Interviewer: The target is phytanoyl-CoA dioxygenase domain-containing protein 1, with this sequence: MQALARSLGLQMPVVLQSMYIFKQPHFGGEVSPHQDASFLYTEPLGRVLGMWIAVEDATLGNGCLWFIPGSHTSGVSRRMIRAPAGSVPCTSFLGSEPIRDNRLFVPTPVRRGTLVLIHGEVVHKSEQNLSDQSRQAYTFHLMEAADTVWSPENWLQPTAELPFPPLYT

The starting minibinder is: DDSEINGLEVVIPPYKFDDYVYFLYFRFEGDKVNLELVLERGDDVRIYKKTISREEFKKLMRIDLGSDEFFKVLKEILGL

This is the structural model for those sequences.
């Protein structure tokens, strides 16, 4: 991934988080429309990049990604922040996710081993997996740390024990 | 490092420019990148392919995706 990040022109990329996603046959739930930068908020915007890797073919039937073309140009609709101390739940939202016309979404099926580059502000979702086939993906988020402020209101915060590691060694 | 991404296929989720929806696909092969652009407007579908250098890929990806400048440079690379 370092070679790709260099080709993309990232100067000081850090790894914010990673996760392995297993969307179970028949039961794997939908992921509602969202923008990653709502949760991974930076100043300025445009500094977060999602790296979504298909571990298996992602198809219409097993819950591929869907995107609203061009939706990354209008900022974020909301931000998830830490709730006041002692609150349940421990997070809250500034702003709200609008109801969007489902017809605006364009499916992005991809073959196993494909990398989907997800702009931090692009609106995307995935459907429930009603098929007999699993859909596995590995995702991680990069932030360009050069001239970027990670919001102190984000639920996710680095610590001395768990800093955001640099991608470049 | 080049071996790290050799054979990797990279998909840029669809973008909109004017009345077109466009899809960008890159496949890394050695020191080259195979670029495919698919433009859609209703039933009008056009596909453009070109092998570009890693340097051309880098120059393109430094431009804000979906901007007028991005599409201008993309067209120049493809000879459109």
């Amino acid at each position: 991934m370092q070679a790709l990040a260099r080709s993309l022109g990232l100067q000081m990329p850090v790894v914010l988080q990673s996760m392995y996603i297993f969307k179970q046959p028949h039961f794997g739930g939908e992921v509602s429309p969202h923008q990653d930068a709502s949760f991974l908020y930076t100043e300025p915007l445009g500094r977060v990049l999602g790296m979504w890797i298909a571990v298996e073919d992602a198809t219409l039937g097993n819950g591929c990604l869907w995107f609203i073309p061009g939706s990354h140009t209008s900022g974020v609709s909301r931000r998830m922040i830490r709730a006041p101390a002692g609150s349940v739940p421990c997070t809250s939202f500034l702003g709200s996710e609008p109801i969007r016309d489902n017809r605006l979404f364009v499916p992005t099926p991809v073959r196993r081993g494909t990398l989907v580059l997800i702009h931090g502000e692009v609106v995307h979702k995935s459907e429930q997996n009603l098929s007999d086939q699993s859909r596995q993906a590995y995702t991680f988020h990069l932030m360009e740390a050069a001239d970027t402020v990670w919001s102190p209101e984000n639920w996710l915060q680095p610590t001395a024990e768990l800093p955001f590691p640099p991608l470049y060694t | 490092d080049d071996s790290e991404i050799n054979g990797l296929e990279v998909v840029i989720p669809p973008y909109k420019f004017d009345d077109y929806v466009y899809f960008l696909y890159f496949r890394f092969e050695g020191d080259k990148v195979n670029l495919e652009l698919v433009l859609e407007r209703g039933d009008d579908v056009r596909i453009y392919k070109k092998t570009i250098s890693r340097e051309e890929f880098k120059k393109l990806m430094r431009i804000d995706l979906g901007s007028d400048e991005f599409f201008k440079v993309l067209k120049e690379i493809l000879g459109l």

Designer: All structures and binding effects here are computed, and only experiments could confirm them.

Interviewer: The first round is Glu56Lys, in the binder's first helix. What happens?

Designer: Predicted affinity is about unchanged, so the starting design remains the reference, our best so far. Neither side chain makes a lasting contact with the target, which probably explains why reversing the charge matters so little.

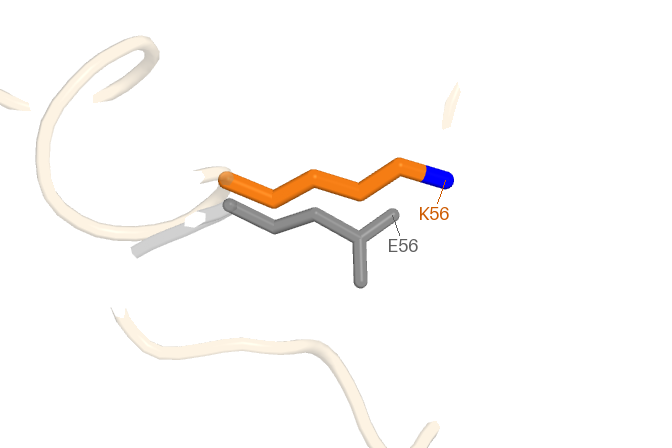
Glu56Lys, with the old side chain gray and the new one orange; target residues, blue in close-ups, are too distant to appear here. Here and below, any dashes link polar atoms that lie close in one sampled model; the text goes by what most predictions agree on, which may be fewer bonds.

Interviewer: What about Glu4Tyr, in the loop near the binder's N-terminus?

Designer: It is predicted to be tolerated, with no gain. Glutamate hydrogen-bonds to the backbone of target Met1, Gln2 and Ala3, while tyrosine finds no steady partner. Those bonds at a chain end may be worth little, or new contacts from binder Arg62 to target Arg6 and Gly9 may compensate.

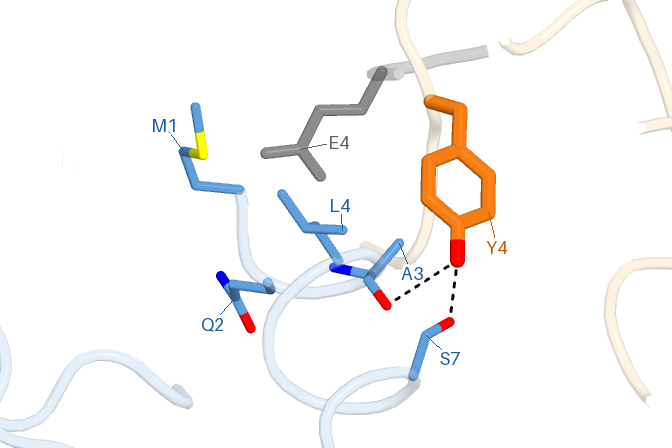
Glu4Tyr beside target Met1, Gln2, Ala3, Leu4 and Ser7.

Interviewer: How does Pro14Val fare, in the loop after the binder's first strand?

Designer: Predicted affinity decreases. The proline ring rests against target Phe67, Pro69 and Val106, and valine keeps only Phe67. Nearby, binder Pro13 loses target Leu117. I infer that a branched side chain fits this nonpolar patch less well than the compact ring.

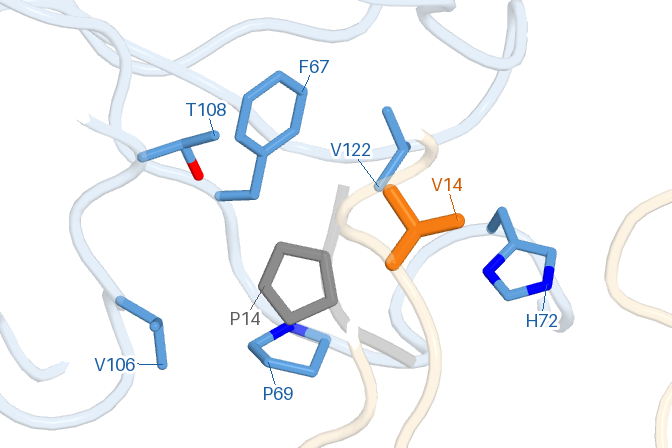
Pro14Val with target residues including Phe67, Pro69 and Val106.

Interviewer: And Val11Pro, within that first strand?

Designer: It comes out far behind in the prediction. Val11 touches target Val110 and Thr114, and its backbone hydrogen-bonds to the backbone of target Leu115 and Leu117, pairing the two strands. The variant cannot be placed reliably, so its contacts are unknown. Proline lacks an amide hydrogen and restricts the backbone, so it probably breaks that pairing.

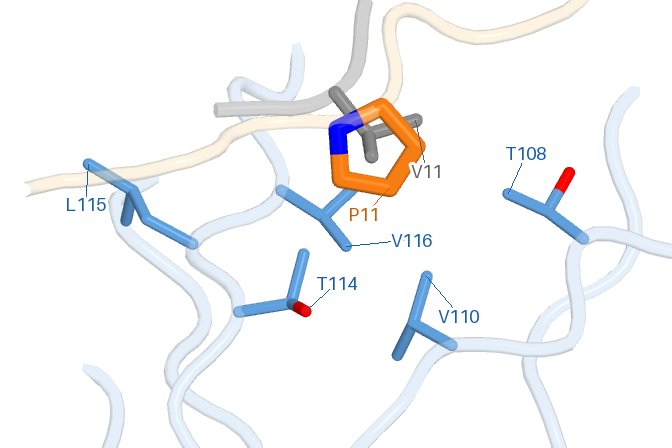
Val11Pro laid onto the reference pose, with target Thr108, Val110, Thr114, Leu115 and Val116.

Interviewer: Back in the binder loop, what does Pro14Lys do?

Designer: This variant is expected to be a much weaker binder. Lysine retains target Val106 but gives up Phe67 and Pro69, and binder Phe23 loses its own contact with Val106. A long, charged side chain seems poorly suited to this hydrophobic surface.

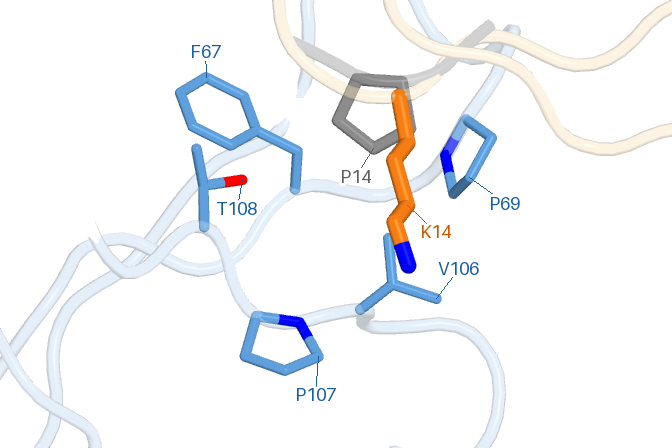
Pro14Lys near target Phe67, Pro69, Val106, Pro107 and Thr108.

Interviewer: What comes of Met61Tyr, in the binder's first helix?

Designer: It comes out level in the prediction, and the reference stays. Tyrosine preserves methionine's contact with target Leu8 and also reaches Leu49, while binder Phe57 loses target Leu4. There appears to be room for a ring, though the added contact brings no net benefit.

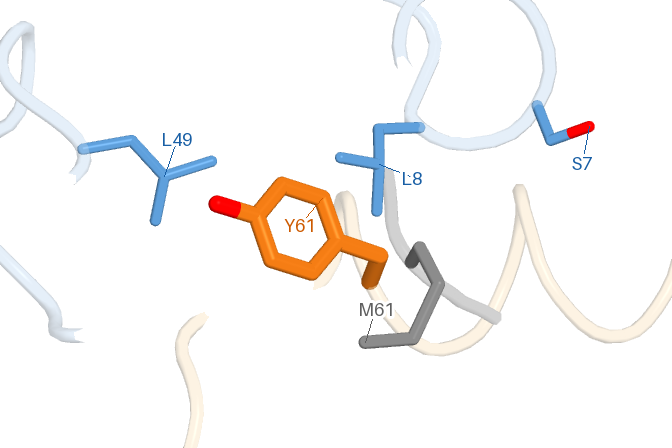
Met61Tyr alongside target Ser7, Leu8 and Leu49.

Interviewer: How about Pro13Leu, just past the binder's first strand?

Designer: Predicted affinity decreases sharply. Proline lies against target Phe67, Val116 and Leu117. Leucine loses Val116 but adds Ile118, His119 and Val122, so the contacts alone don't explain the drop. Perhaps proline holds the backbone in a shape that suits the end of the paired strand, and touching more residues cannot replace that.

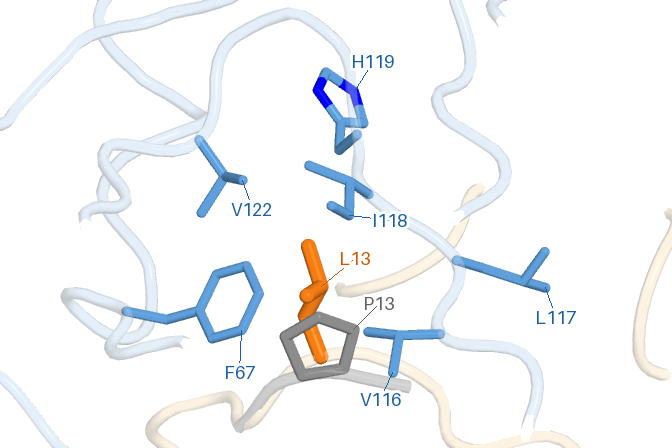
Pro13Leu among target Phe67, Val116, Leu117, Ile118, His119 and Val122.

Interviewer: What is the result of Phe28Pro, in the binder's third strand?

Designer: The mutation is predicted to be tolerated, though it isn't kept. Phenylalanine's contact with target Leu4 disappears, and proline makes none in its place. Elsewhere, binder Arg62 meets target Gly9, and the backbone of binder Gly66 hydrogen-bonds to target His72, possibly offsetting the loss. Unlike binder Val11, this residue has no backbone pairing with the target to lose.

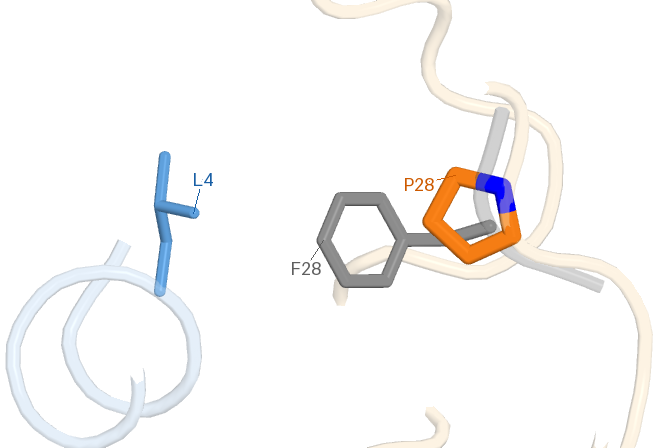
Phe28Pro next to target Leu4.

Interviewer: And Ile5Val, in the binder's N-terminal loop?

Designer: Predicted affinity holds steady, leaving the reference in place. Valine touches target Ala3 and Leu4 just as isoleucine does, which suggests that isoleucine's extra carbon adds little against this target helix.

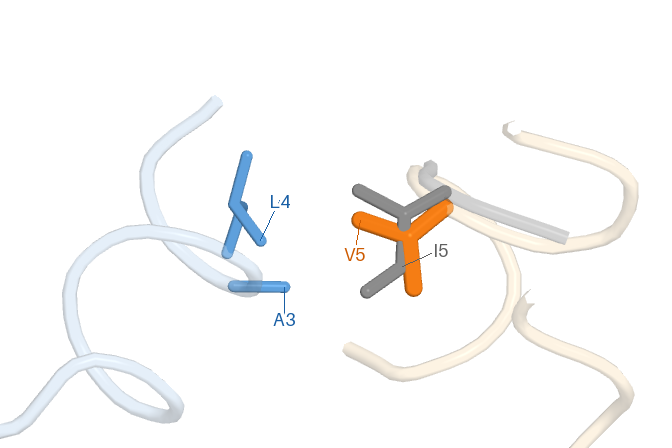
Ile5Val with target Ala3 and Leu4.

Interviewer: Where does the binder mutation Pro13Arg land?

Designer: It is predicted to be severely damaging. No dependable bound arrangement emerges, so I can't say what replaces proline's contacts with target Phe67, Val116 and Leu117. Burying a charge there would be costly, but uncharged leucine also fares badly. The shared problem is more likely added bulk or loss of the ring.

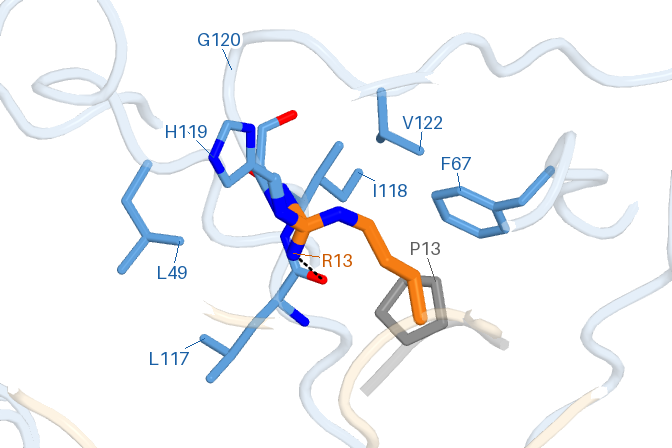
Pro13Arg with target residues including Phe67, Leu117, His119 and Val122.

Interviewer: What does Pro14Ala do at the neighboring binder position?

Designer: It finishes about even with the reference in the prediction and isn't adopted. Alanine loses target Phe67 but keeps Pro69 and Val106. Valine and lysine both lose Pro69, so a compact residue that sits against it may be what counts. All three variants lose the contact between binder Pro13 and target Leu117, so that cannot explain their differences.

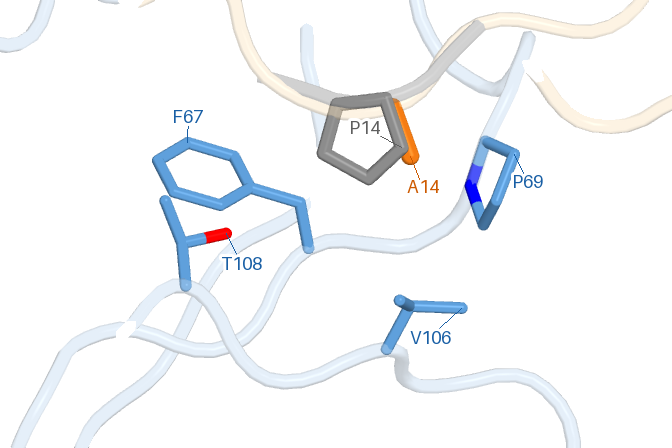
Pro14Ala beside target Phe67, Pro69, Val106 and Thr108.

Interviewer: How does Asp1Phe fare, at the very start of the binder?

Designer: Expected binding is much the same, so aspartate stays. Either residue only grazes target Ala3. A hydrophobic ring presumably offers little where it has no surface to settle against.

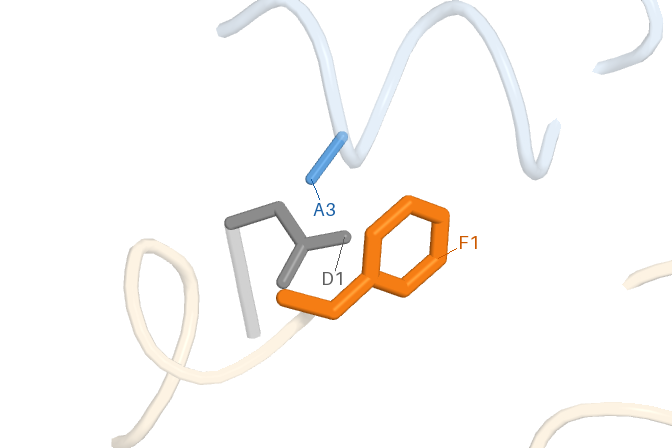
Asp1Phe near target Ala3.

Interviewer: What about Leu8Phe, in the binder's first strand?

Designer: That design is expected to be a weaker binder. Leucine sits against target Leu115, whereas phenylalanine loses that contact and merely brushes Gly113. Both are hydrophobic, so shape is the likely issue: the broad, flat ring may not fit where leucine does.

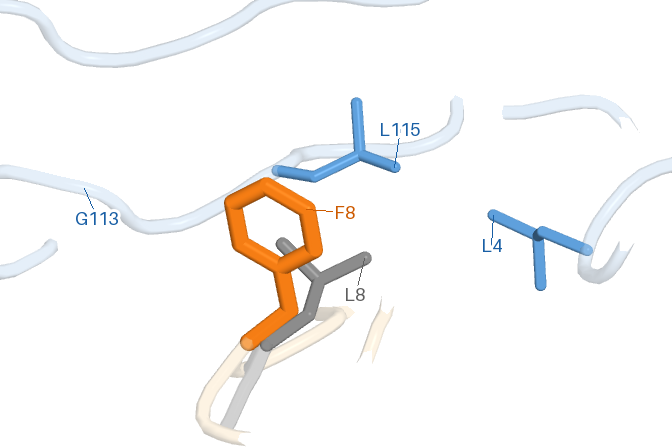
Leu8Phe with target Leu4, Gly113 and Leu115.

Interviewer: And Phe57Leu, in the binder's first helix?

Designer: Predicted affinity increases, and this design becomes the reference. Phenylalanine contacts target Leu4, Ser7 and Leu8, while leucine only skims Ser7. Meanwhile, binder Phe28 gains target Ser7 and binder Lys58 gains target Gly9, although binder Glu4 loses its hydrogen bond to target Ala3. Leucine's own contacts don't account for the improvement. The smaller side chain may let its neighbors settle more comfortably against the target helix.

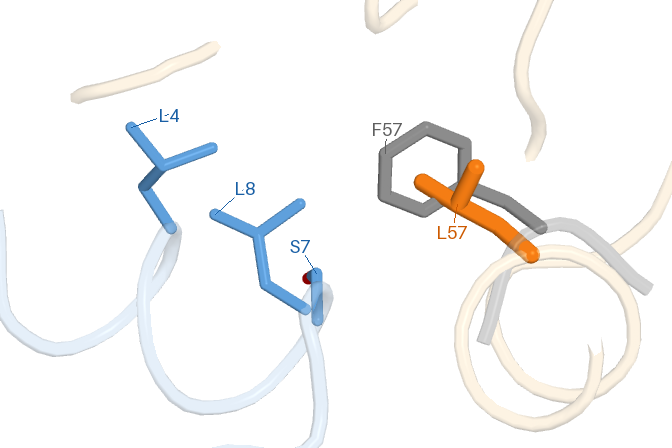
Phe57Leu facing target Leu4, Ser7 and Leu8.

Interviewer: With Leu57 carried forward, what does Tyr15His do in the binder's second strand?

Designer: It is predicted to be neutral, and the reference is unchanged. Histidine touches target His72 as tyrosine does, so one aromatic ring seems able to stand in for the other. Binder Phe26 picks up target Leu117 while binder Val11 loses target Val110.

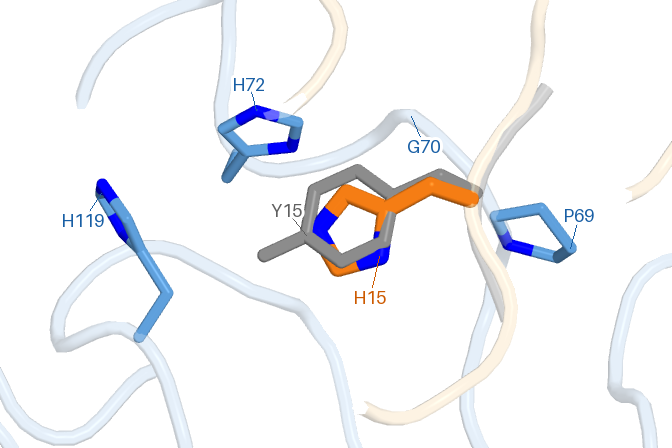
Tyr15His near target Pro69, Gly70, His72 and His119.

Interviewer: What does Tyr15Met do at the same position?

Designer: It comes out ahead in the prediction and joins Leu57 in the new reference. Methionine gives up the contact with target His72 and only lightly touches Pro69 and Gly70, while binder Leu65 gains a contact with target His119. A flexible chain may leave room for that neighbor where the tyrosine and histidine rings do not, though this is an inference.

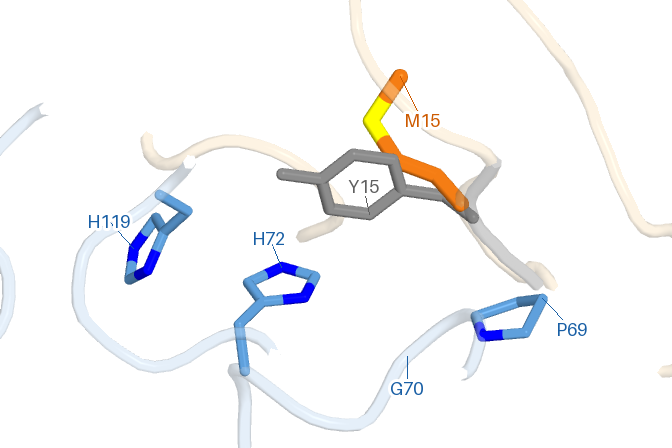
Tyr15Met near target Pro69, Gly70, His72 and His119.

Interviewer: How about Glu69Lys, in the binder's second helix?

Designer: Predicted affinity hardly moves, so glutamate is retained. Neither residue engages the target in a sustained way, and the charge here appears to matter little.

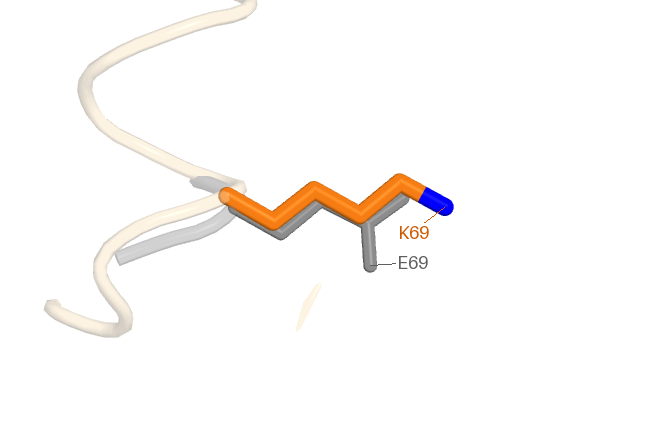
Glu69Lys, with no target residue close enough to be drawn.

Interviewer: Which design is best overall?

Designer: The one carrying Tyr15Met/Phe57Leu, which is expected to be a much stronger binder than the starting design and has a confidently modelled interface. Its sequence is: DDSEINGLEVVIPPMKFDDYVYFLYFRFEGDKVNLELVLERGDDVRIYKKTISREELKKLMRIDLGSDEFFKVLKEILGL

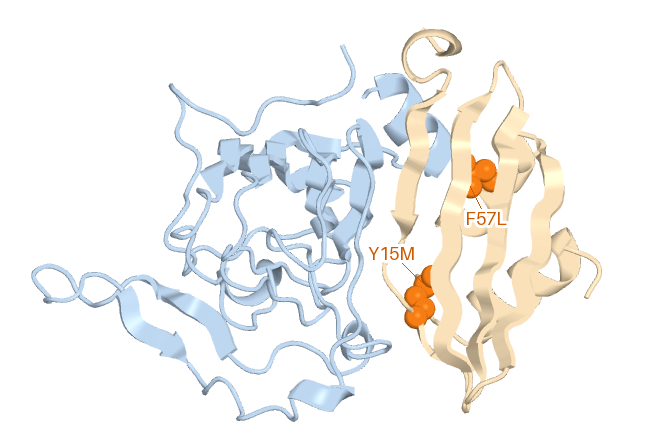
The whole final complex, with the target pale blue, the binder pale orange and the Tyr15Met/Phe57Leu side chains as orange spheres.

Interviewer: So what does this target want from a binder?

Designer: The predictions favor a binder strand paired with the target's own, through backbone hydrogen bonds from binder Glu9 and Val11 to target Leu115 and Leu117. Binder Glu9 also forms a salt bridge with target Arg111, and binder Val10 lies against those two leucines, though neither position is varied here. Along this strand, the predictions favor leucine over phenylalanine at position 8 and argue strongly against proline at 11.

In the following binder loop, they favor proline at 13 and a compact residue, proline or alanine, at 14, facing the nonpolar patch around target Phe67, Pro69 and Val106. Larger side chains are best avoided at both, whether charged or hydrophobic.

Around that core, predicted binding benefits from leucine at binder position 57 and methionine at 15. Each replaces an aromatic ring and touches the target less while other residues gain contacts, so judge a mutation by the fit of the whole interface. Reversing charges away from the target, or adding aromatic rings near the binder's N-terminus, brings no predicted gain.